# A minibinder against a Neisseria phage tail protein

The target was a phage tail protein from Neisseria, possibly a single domain of it.

Target sequence: MEKPAALREAIQAALPEFKTDPDRLRIYVDGGEIEPARGTLSHKTAYTLNLFAQEIAKDKLTRLNIAIIHWLQRNQPDILNPGTNGNKAYTFEAEPLTSDVWDVLIQLKLTENILVRMDDKGRLNIKTKAEPQYDLEDVLGQYAAALGVPNDNQIGG

Starting 66-residue minibinder: MKKIKLKKGKDGYKSEDGKLIVPLSPDSVKAQMIMKARKALREAGYTFKSVDVEFDEDGDLVVFIN

Co-folded model of the target and the binder:
């Protein structure tokens, strides 16, 4: 699973306090499903990513969500489409510790499509498939600069 | 590191003296349990740098405090 580490890096770039104190941003993958198919070794991994931001300043909550949403544009765009029942793929819980400091748990339903092919030498070529891209590249570049994150943040190929 | 065992009950995990109560978490067991444990510990007057949790073989909650 490549997306958990990539999203951590994107958040740490946008909110450097989590780079200075990495233990304040805890990441858990709880449960998951492997969706295999007959006739191929390619498969889909589906899981819930738990992002636990500890002791985040209240005025940083929106920046945290913006950094995540920016990363999702290229890396999990289906999560951004409204679902029939208010799509539960991006949720949060928050506990105020003080008037200005919170613990926040964000849950993201992520997928990774694993492509498996045999090369000309009989070796397995295994890679994560890149998610579909939508027409936002110029705007995403401007947002990346404003957030202080890399513009080239897409996982896979 | 401090270690506190909390017995699983109907309404949550309770310490033997009853002073620490951590609510149940139906969906995301570990991450939600850490967040709930941190809140419960702060309300009980603990200070800490980090909190972790594990479930033992009886299903009770073990809280690790650093």
């Amino acid at each position: 699973m490549e997306k958990p580490a990539a999203l951590r890096e994107a958040i740490q770039a946008a909110l450097p306090e989590f780079k200075t104190d990495p233990d304040r941003l805890r990441i858990y993958v709880d449960g998951g499903e492997i969706e295999p198919a007959r006739g191929t070794l390619s498969h889909k991994t589906a899981y819930t990513l738990n992002l636990f931001a500890q002791e985040i300043a209240k005025d940083k909550l929106t920046r945290l969500n913006i950094a995540i949403i920016h990363w999702l544009q290229r890396n999990q765009p289906d999560i951004l489409n409204p679902g029939t029942n208010g799509n539960k793929a991006y949720t949060f819980e928050a506990e105020p510790l003080t008037s200005d400091v919170w613990d926040v748990l964000i849950q993201l339903k992520l997928t990774e499509n694993i492509l498996v092919r045999m090369d000309d030498k009989g070796r397995l070529n295994i890679k994560t498939k890149a998610e579909p891209q939508y027409d936002l590249e110029d705007v995403l570049g401007q947002y990346a600069a404003a957030l202080g994150v890399p513009n080239d943040n897409q996982i896979g190929g | 590191m401090k270690k506190i065992k909390l017995k699983k009950g109907k309404d949550g995990y309770k310490s033997e003296d009853g002073k620490l109560i951590v609510p149940l978490s139906p969906d995301s067991v570990k991450a939600q349990m850490i967040m709930k444990a941190r809140k419960a510990l702060r309300e009980a007057g603990y200070t800490f740098k980090s909190v972790d949790v594990e479930f033992d073989e009886d299903g009770d909650l073990v809280v690790f405090i650093n």

The site lay across the target's strands. It included the aromatic and aliphatic side chains of Tyr28, Phe52, Leu97 and Leu105, the acids Asp30, Glu55, Glu93, Glu95 and Asp103, the amides Asn50, Gln54 and Gln107, and the basic Arg26. The binder met it mainly with its first helix, while binder Asp52, on the second strand, paired with target Arg26.

All structures and outcomes here were computed from models of the interface rather than measured. Each mutant was built on and compared with the best design so far, called the parent sequence, and every swap was in the binder.

## The start of the helix and the adjoining loop

Ala31Gln on the target: probable impairment, by prediction. Binder Ala31 had rested against target Tyr28, Asn50 and Leu105. The mutant could not be placed reliably, so its contacts were unknown, but glutamine may have been too long and polar for a space occupied by a methyl group. Alanine stayed.

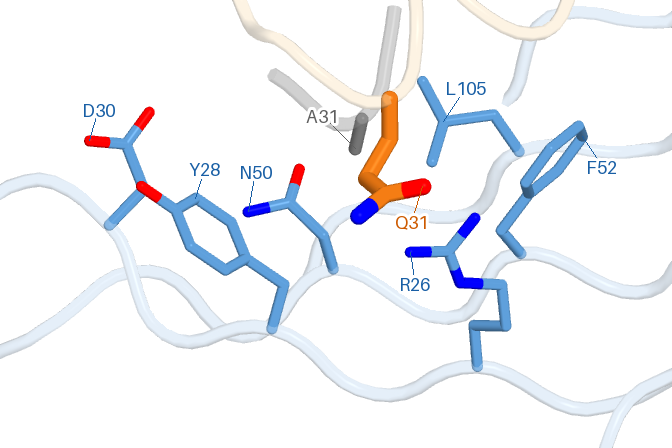
Ala31Gln near target Tyr28, Asn50 and Leu105, with the old side chain gray, the new one orange and target residues blue. Each close-up shows one of several predicted models, with close polar atoms joined by dashes; the text follows the consensus of the predictions, so the two can differ.

The Ala31Ser and Lys39Glu mutant was expected to bind less tightly than the parent sequence and was dropped. Its position on the target was uncertain. Serine added a hydroxyl at a packing position, while glutamate, farther along the helix, reversed the charge of a lysine that had formed a salt bridge with target Glu95. Either could have been responsible.

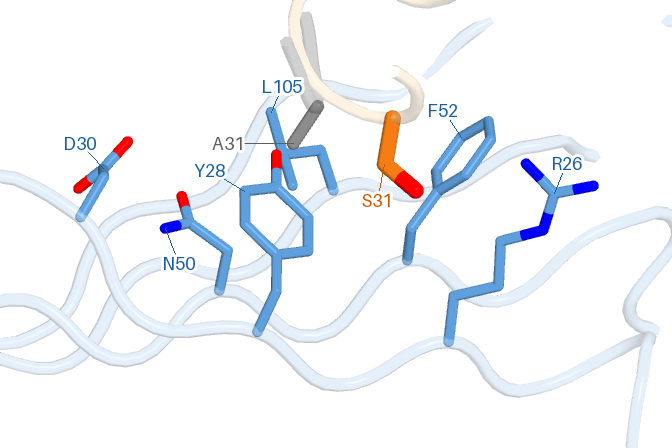
Ala31Ser among target Tyr28, Asn50, Phe52 and Leu105.

The call for Val29Pro with Lys36Tyr: predicted binding was up. In the binder's loop, valine had only grazed target Asp30, and proline also brushed target Asn50 and Gln107. On the helix, Lys36 had lacked a steady partner, whereas tyrosine lay against target Glu93 and hydrogen-bonded to it. Binder Met35 traded target Leu105 for Ala94, and binder Arg42 gained a salt bridge to target Asp103. A stiffer loop or the new tyrosine contact may have helped, and both swaps were carried forward.

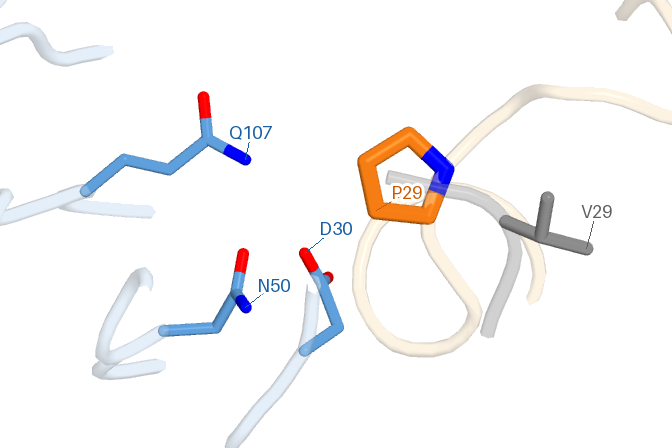
Val29Pro beside target Asp30, Asn50 and Gln107.

## The charged contacts

Binding outlook for Arg38Ala with Lys39Leu: likely strongly negative in the prediction. Binder Arg38 had lain along target Phe52 and Gln54, hydrogen-bonded to Gln54 and formed salt bridges with target Glu55 and Asp103. No dependable arrangement emerged for the mutant, plausibly because it had lost neighboring positive charges that faced an acidic surface. Neither swap was kept.

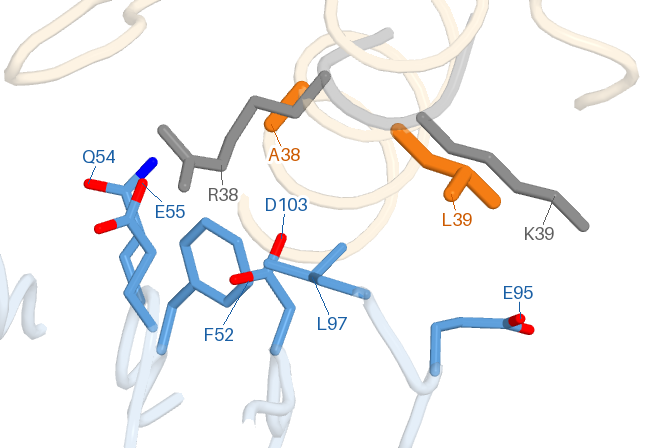
Arg38Ala and Lys39Leu with target Phe52, Gln54, Glu55, Glu95 and Asp103.

The affinity of the Lys39Arg and Asp52Lys mutant was estimated to be far lower than that of the parent sequence, which was retained. The model did not settle on a complex. Arginine preserved the charge facing target Glu95, and binder Asp52 had no steady contact in this parent, so the contacts offered little explanation. Since Asp52 had paired with target Arg26 in the starting design, repulsion of the new lysine was one possibility.

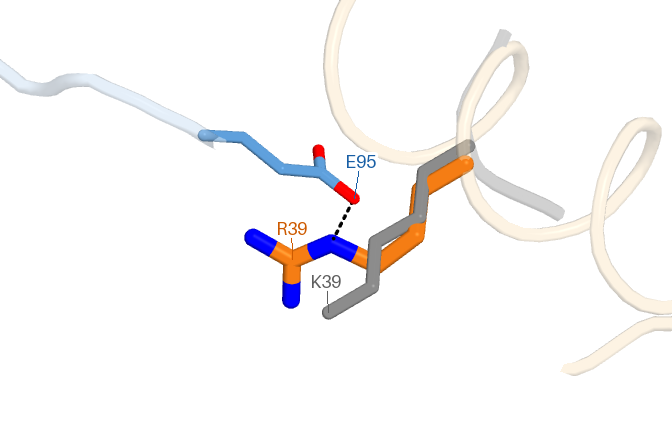
Lys39Arg next to target Glu95.

Scored the Lys30Ile and Gln32Arg mutant; the computed verdict was beneficial. Early in the binder helix, isoleucine leaned on target Tyr28 as lysine had. Binder Gln32 had hydrogen-bonded to target Glu93; arginine lay against that glutamate, formed a salt bridge with it and hydrogen-bonded to target Gln107. Binder Tyr36 lost its own hydrogen bond to target Glu93. The new charge pair, or a more hydrophobic neighbor for the target's ring, apparently outweighed that loss. Both swaps entered the parent sequence.

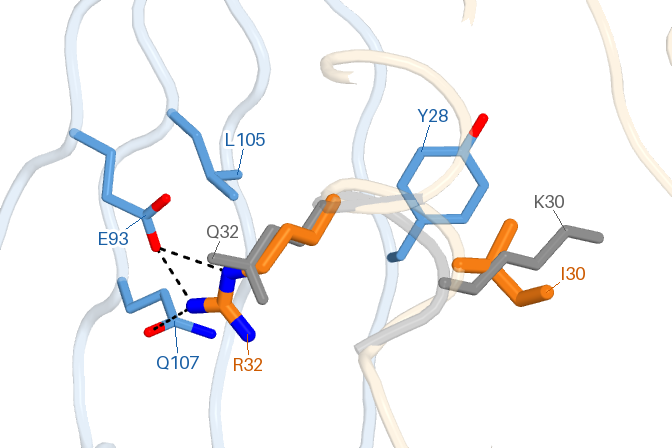
Gln32Arg and Lys30Ile with target Tyr28, Glu93, Leu105 and Gln107.

Arg32Asp with Asp52Gln on the target: probable impairment, predicted to be large. In the parent sequence, binder Arg32 paired with target Glu93, and binder Asp52 again paired with target Arg26. The mutant had no trustworthy placement and was discarded. Aspartate would presumably have repelled the target's glutamate, and neutral glutamine could not have preserved the strand's salt bridge.

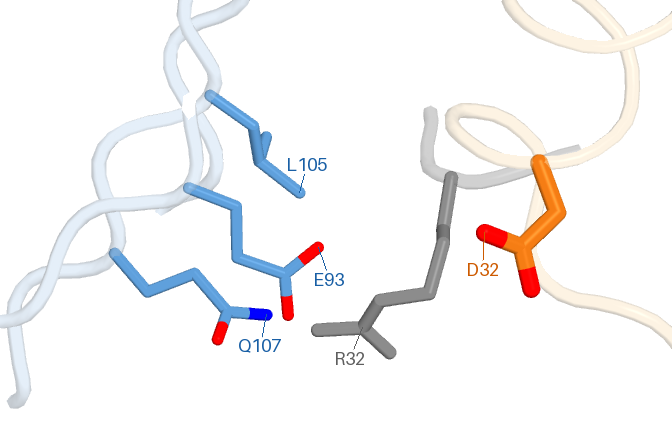
Arg32Asp near target Glu93, Leu105 and Gln107.

The Arg38Leu mutant was expected to bind far less tightly than the parent sequence. Leucine still touched target Phe52 and Gln54, but the hydrogen bond to Gln54 and the salt bridges to target Glu55 and Asp103 were gone. A new backbone hydrogen bond from binder Val51 to target Arg26 did not compensate. This lone swap suggested that packing was insufficient here without arginine's charged, hydrogen-bonding tip. Arginine stayed.

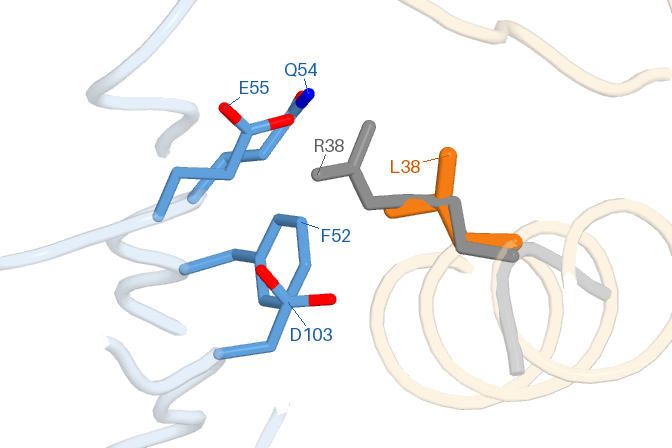
Arg38Leu facing target Phe52, Gln54, Glu55 and Asp103.

## The helix face against the sheet

The call for Met35Glu with Arg42Ser: predicted binding was sharply down. Binder Met35 had stretched across target Phe52, Glu93, Ala94, Glu95 and, in this parent, Leu105. Binder Arg42 had bridged target Glu55 and Asp103 while resting on Leu97. The mutant's binding geometry was unresolved, and it was set aside. Adding an acid and removing a base probably both suited this negative surface poorly.

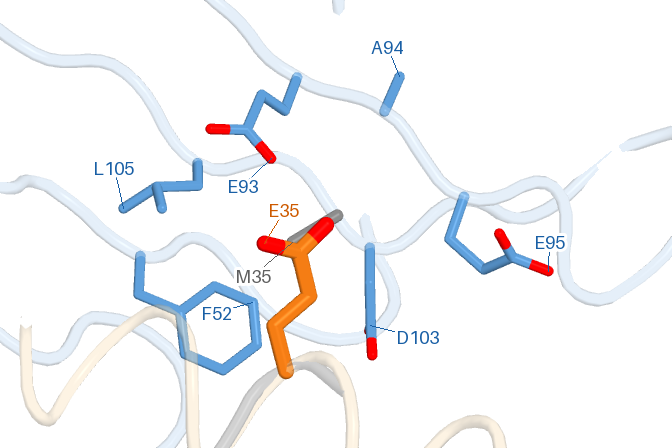
Met35Glu, with the mutant laid onto the earlier design's pose, near target Phe52, Glu93, Glu95 and Asp103.

Predicted binding outlook for Ile30Pro with Met35Tyr: likely very negative. The parent's isoleucine had touched target Tyr28, and its methionine had lain over target Phe52 and nearby strands. Proline may have disturbed the start of the helix, and a rigid ring may not have fitted where flexible methionine did. Without a reliable complex, neither idea could be checked. The parent sequence stood.

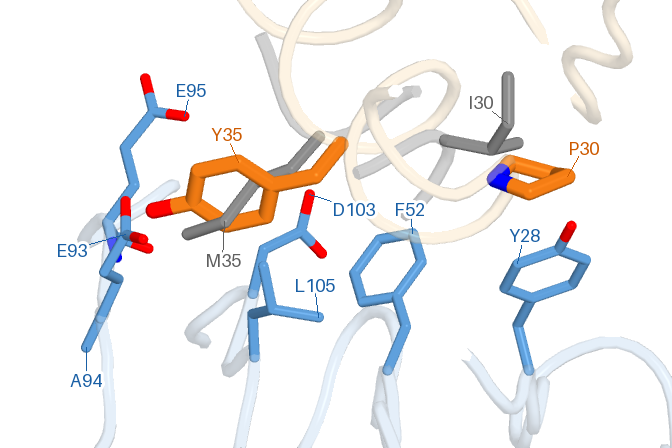
Met35Tyr and Ile30Pro with target Tyr28, Phe52, Glu93, Glu95 and Leu105.

With Ala31Ser and Arg42Lys, affinity was estimated to be far below that of the parent sequence. This mutant also lacked a clear placement and was dropped. Serine again brought a hydroxyl to the position facing target Tyr28, Asn50 and Leu105. Lysine kept the positive charge, but may have been unable to span target Glu55 and Asp103 as arginine's broad guanidinium group had.

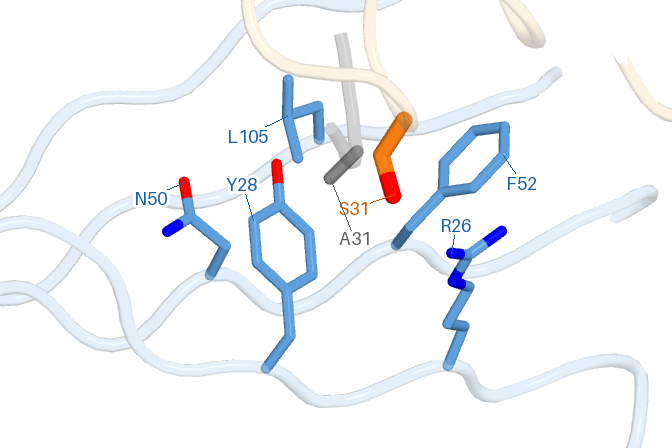
Ala31Ser beside target Tyr28, Asn50, Phe52 and Leu105.

Scored the Met35Ile and Arg42Leu mutant; the computed verdict was severely detrimental. How it would sit on the target remained unclear. Isoleucine branches close to the backbone and may have lacked methionine's reach toward target Phe52 and Ala94, while leucine could not form salt bridges with target Glu55 and Asp103. Neither swap went forward.

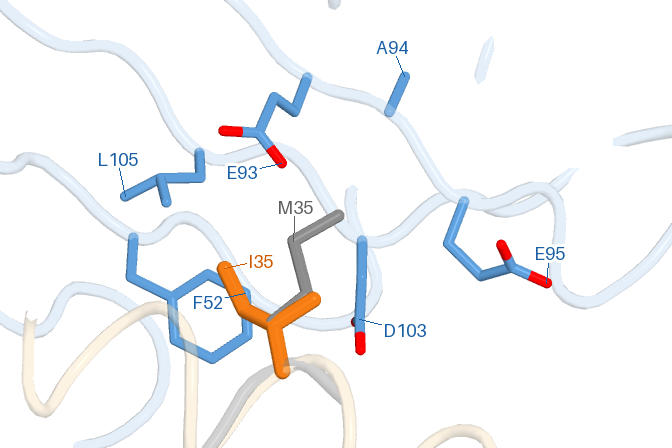
Met35Ile, with the mutant superposed on the earlier design's pose, near target Phe52, Ala94 and Leu105.

Ile34Leu on the target: probable improvement, by prediction. Binder Ile34 had nestled against target Tyr28 and Phe52. Leucine kept those contacts and also reached target Arg26, which gained a hydrogen bond to the backbone of binder Val51. Moving the branch one carbon outward may have improved the fit, and leucine also generally favors helices more than isoleucine does. The swap joined the parent sequence.

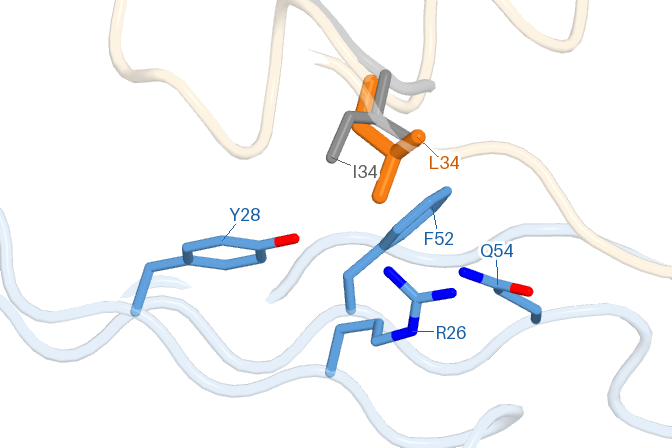
Ile34Leu with target Arg26, Tyr28, Phe52 and Gln54.

## The acidic patch and its aromatic neighbors

The Lys39Gly and Arg42Lys mutant was expected to bind less tightly than the parent sequence and was not kept. Glycine gave up the salt bridge to target Glu95 and scarcely reached that residue. Binder Lys42 held no lasting contact where arginine had engaged target Glu55, Asp103 and Leu97. Charge alone thus seemed insufficient to hold those contacts, although the missing Lys39 side chain or a helix loosened by glycine could also have explained the decline.

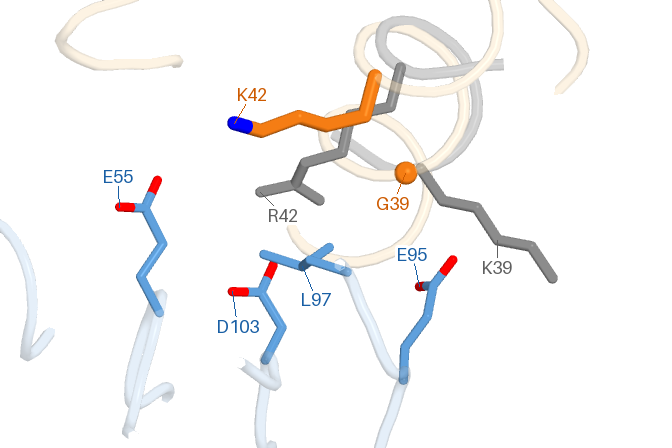
Arg42Lys and Lys39Gly near target Glu55, Glu95, Leu97 and Asp103.

The call for Ala31Phe with Arg42Leu: modelled binding was down by a wide margin. Phenylalanine retained alanine's partners and added target Arg26, Ile27 and Phe52. However, binder Leu34 lost target Tyr28, binder Met35 lost target Ala94, and binder Arg32 lost its hydrogen bond to target Gln107. Binder Leu42 touched target Leu97 but made no salt bridges. The ring may have wedged its neighbors away, a cost inseparable here from the lost charge. The mutant was discarded.

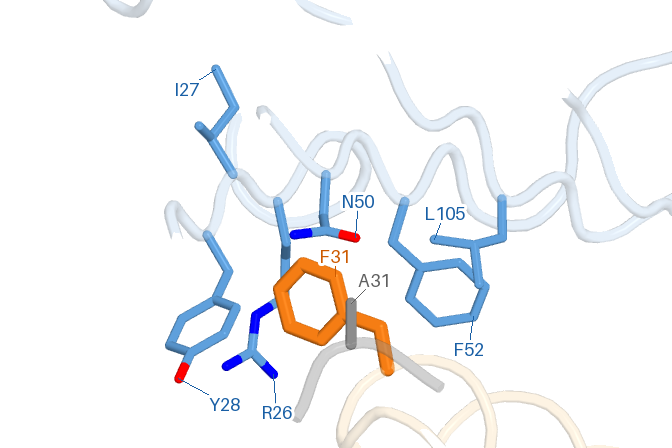
Ala31Phe among target Arg26, Ile27, Tyr28, Asn50, Phe52 and Leu105.

Computed binding outlook for Arg38Trp: likely strongly negative. No credible bound arrangement was found. Tryptophan offered a large surface to target Phe52, but presumably could not replace arginine's pairing with target Glu55 and Asp103, consistent with the leucine result. The parent sequence was unchanged.

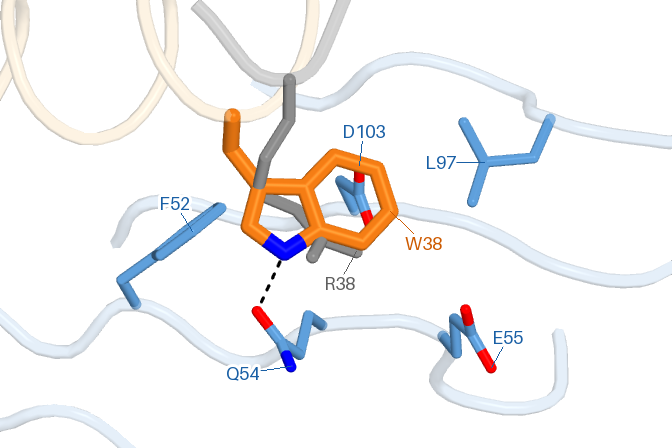
Arg38Trp with target Phe52, Gln54, Glu55, Leu97 and Asp103.

The affinity of the Pro29Phe and Lys39Phe mutant was estimated to be much lower than that of the parent sequence. Binder Pro29 had by now settled against target Asp30, which phenylalanine only skimmed. Binder Phe39 still touched target Glu95, without the salt bridge. Target Leu105 lost contact with binder Ala31 and met binder Arg32 instead. A less constrained loop or the missing charge may have been to blame, and both swaps were dropped.

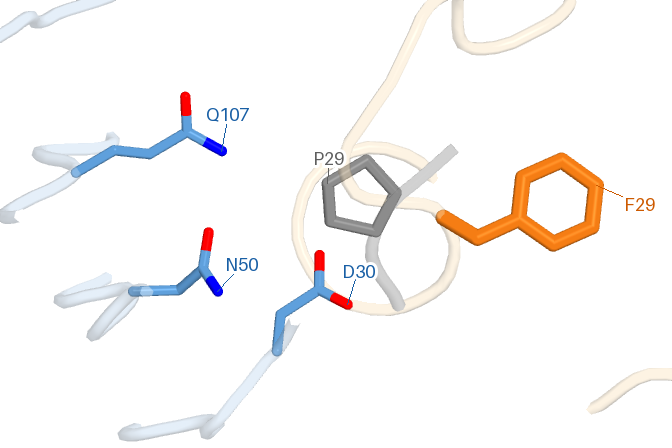
Pro29Phe beside target Asp30, Asn50 and Gln107.

Scored the Arg38Val mutant; the predicted verdict was highly detrimental. The complex could not be modelled with confidence. Short, uncharged valine had no means of reproducing arginine's polar bonds to target Gln54, Glu55 and Asp103, the likely shortcoming of every replacement tried here. Arginine was retained.

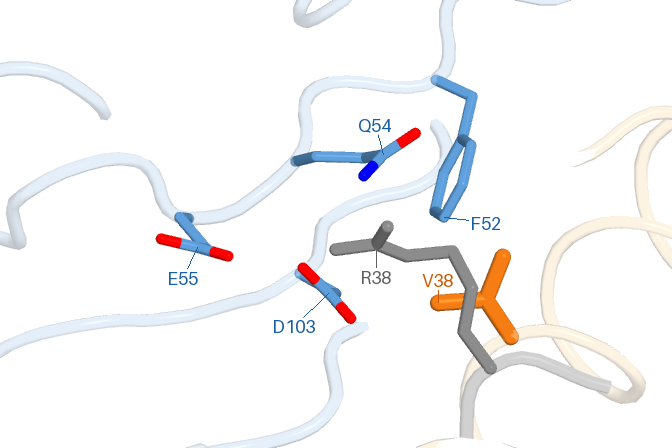
Arg38Val facing target Phe52, Gln54, Glu55 and Asp103.

## The whole interface

The best design carried Val29Pro, Lys30Ile, Gln32Arg, Ile34Leu and Lys36Tyr. It was predicted to bind far better than the starting design, and its interface was modelled with confidence.

Final sequence: MKKIKLKKGKDGYKSEDGKLIVPLSPDSPIARMLMYARKALREAGYTFKSVDVEFDEDGDLVVFIN

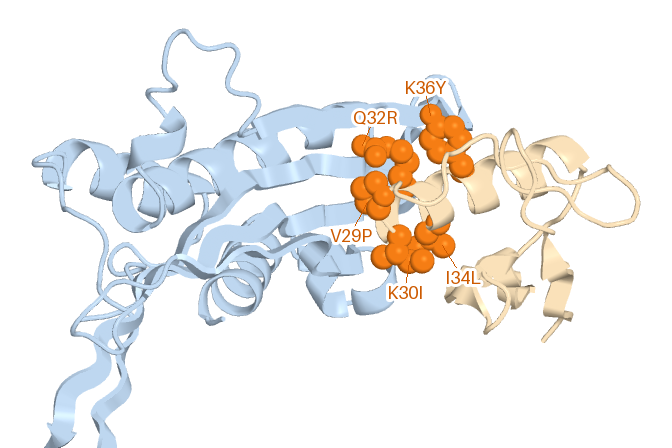
The final complex, with the target pale blue, the binder pale orange and side chains that differ from the start as orange spheres.

The predictions favored a helix that presented positive charges to the target's acids. The clearest case was binder Arg38, facing target Gln54, Glu55 and Asp103, where each lone replacement was very costly. Paired swaps also pointed to binder Arg32 for target Glu93 and Gln107, binder Lys39 for target Glu95, and binder Arg42, rather than lysine, for target Glu55 and Asp103.

Over target Tyr28, Phe52 and Leu105, the models favored well-fitted nonpolar binder side chains: a small alanine at 31, leucine at 34 and flexible methionine at 35. Binder Pro29, Ile30 and Tyr36 each arrived in a favorable pair, so their individual value remained unknown. At the edge, binder Asp52 and the Val51 backbone held target Arg26.

The predictions argued against acids on the helix's contact face, removal of its salt bridges, larger or polar residues at binder position 31, and proline at 30, though much of that evidence came from combined swaps. Extra hydrophobic surface never made up for a lost charge pair in these models.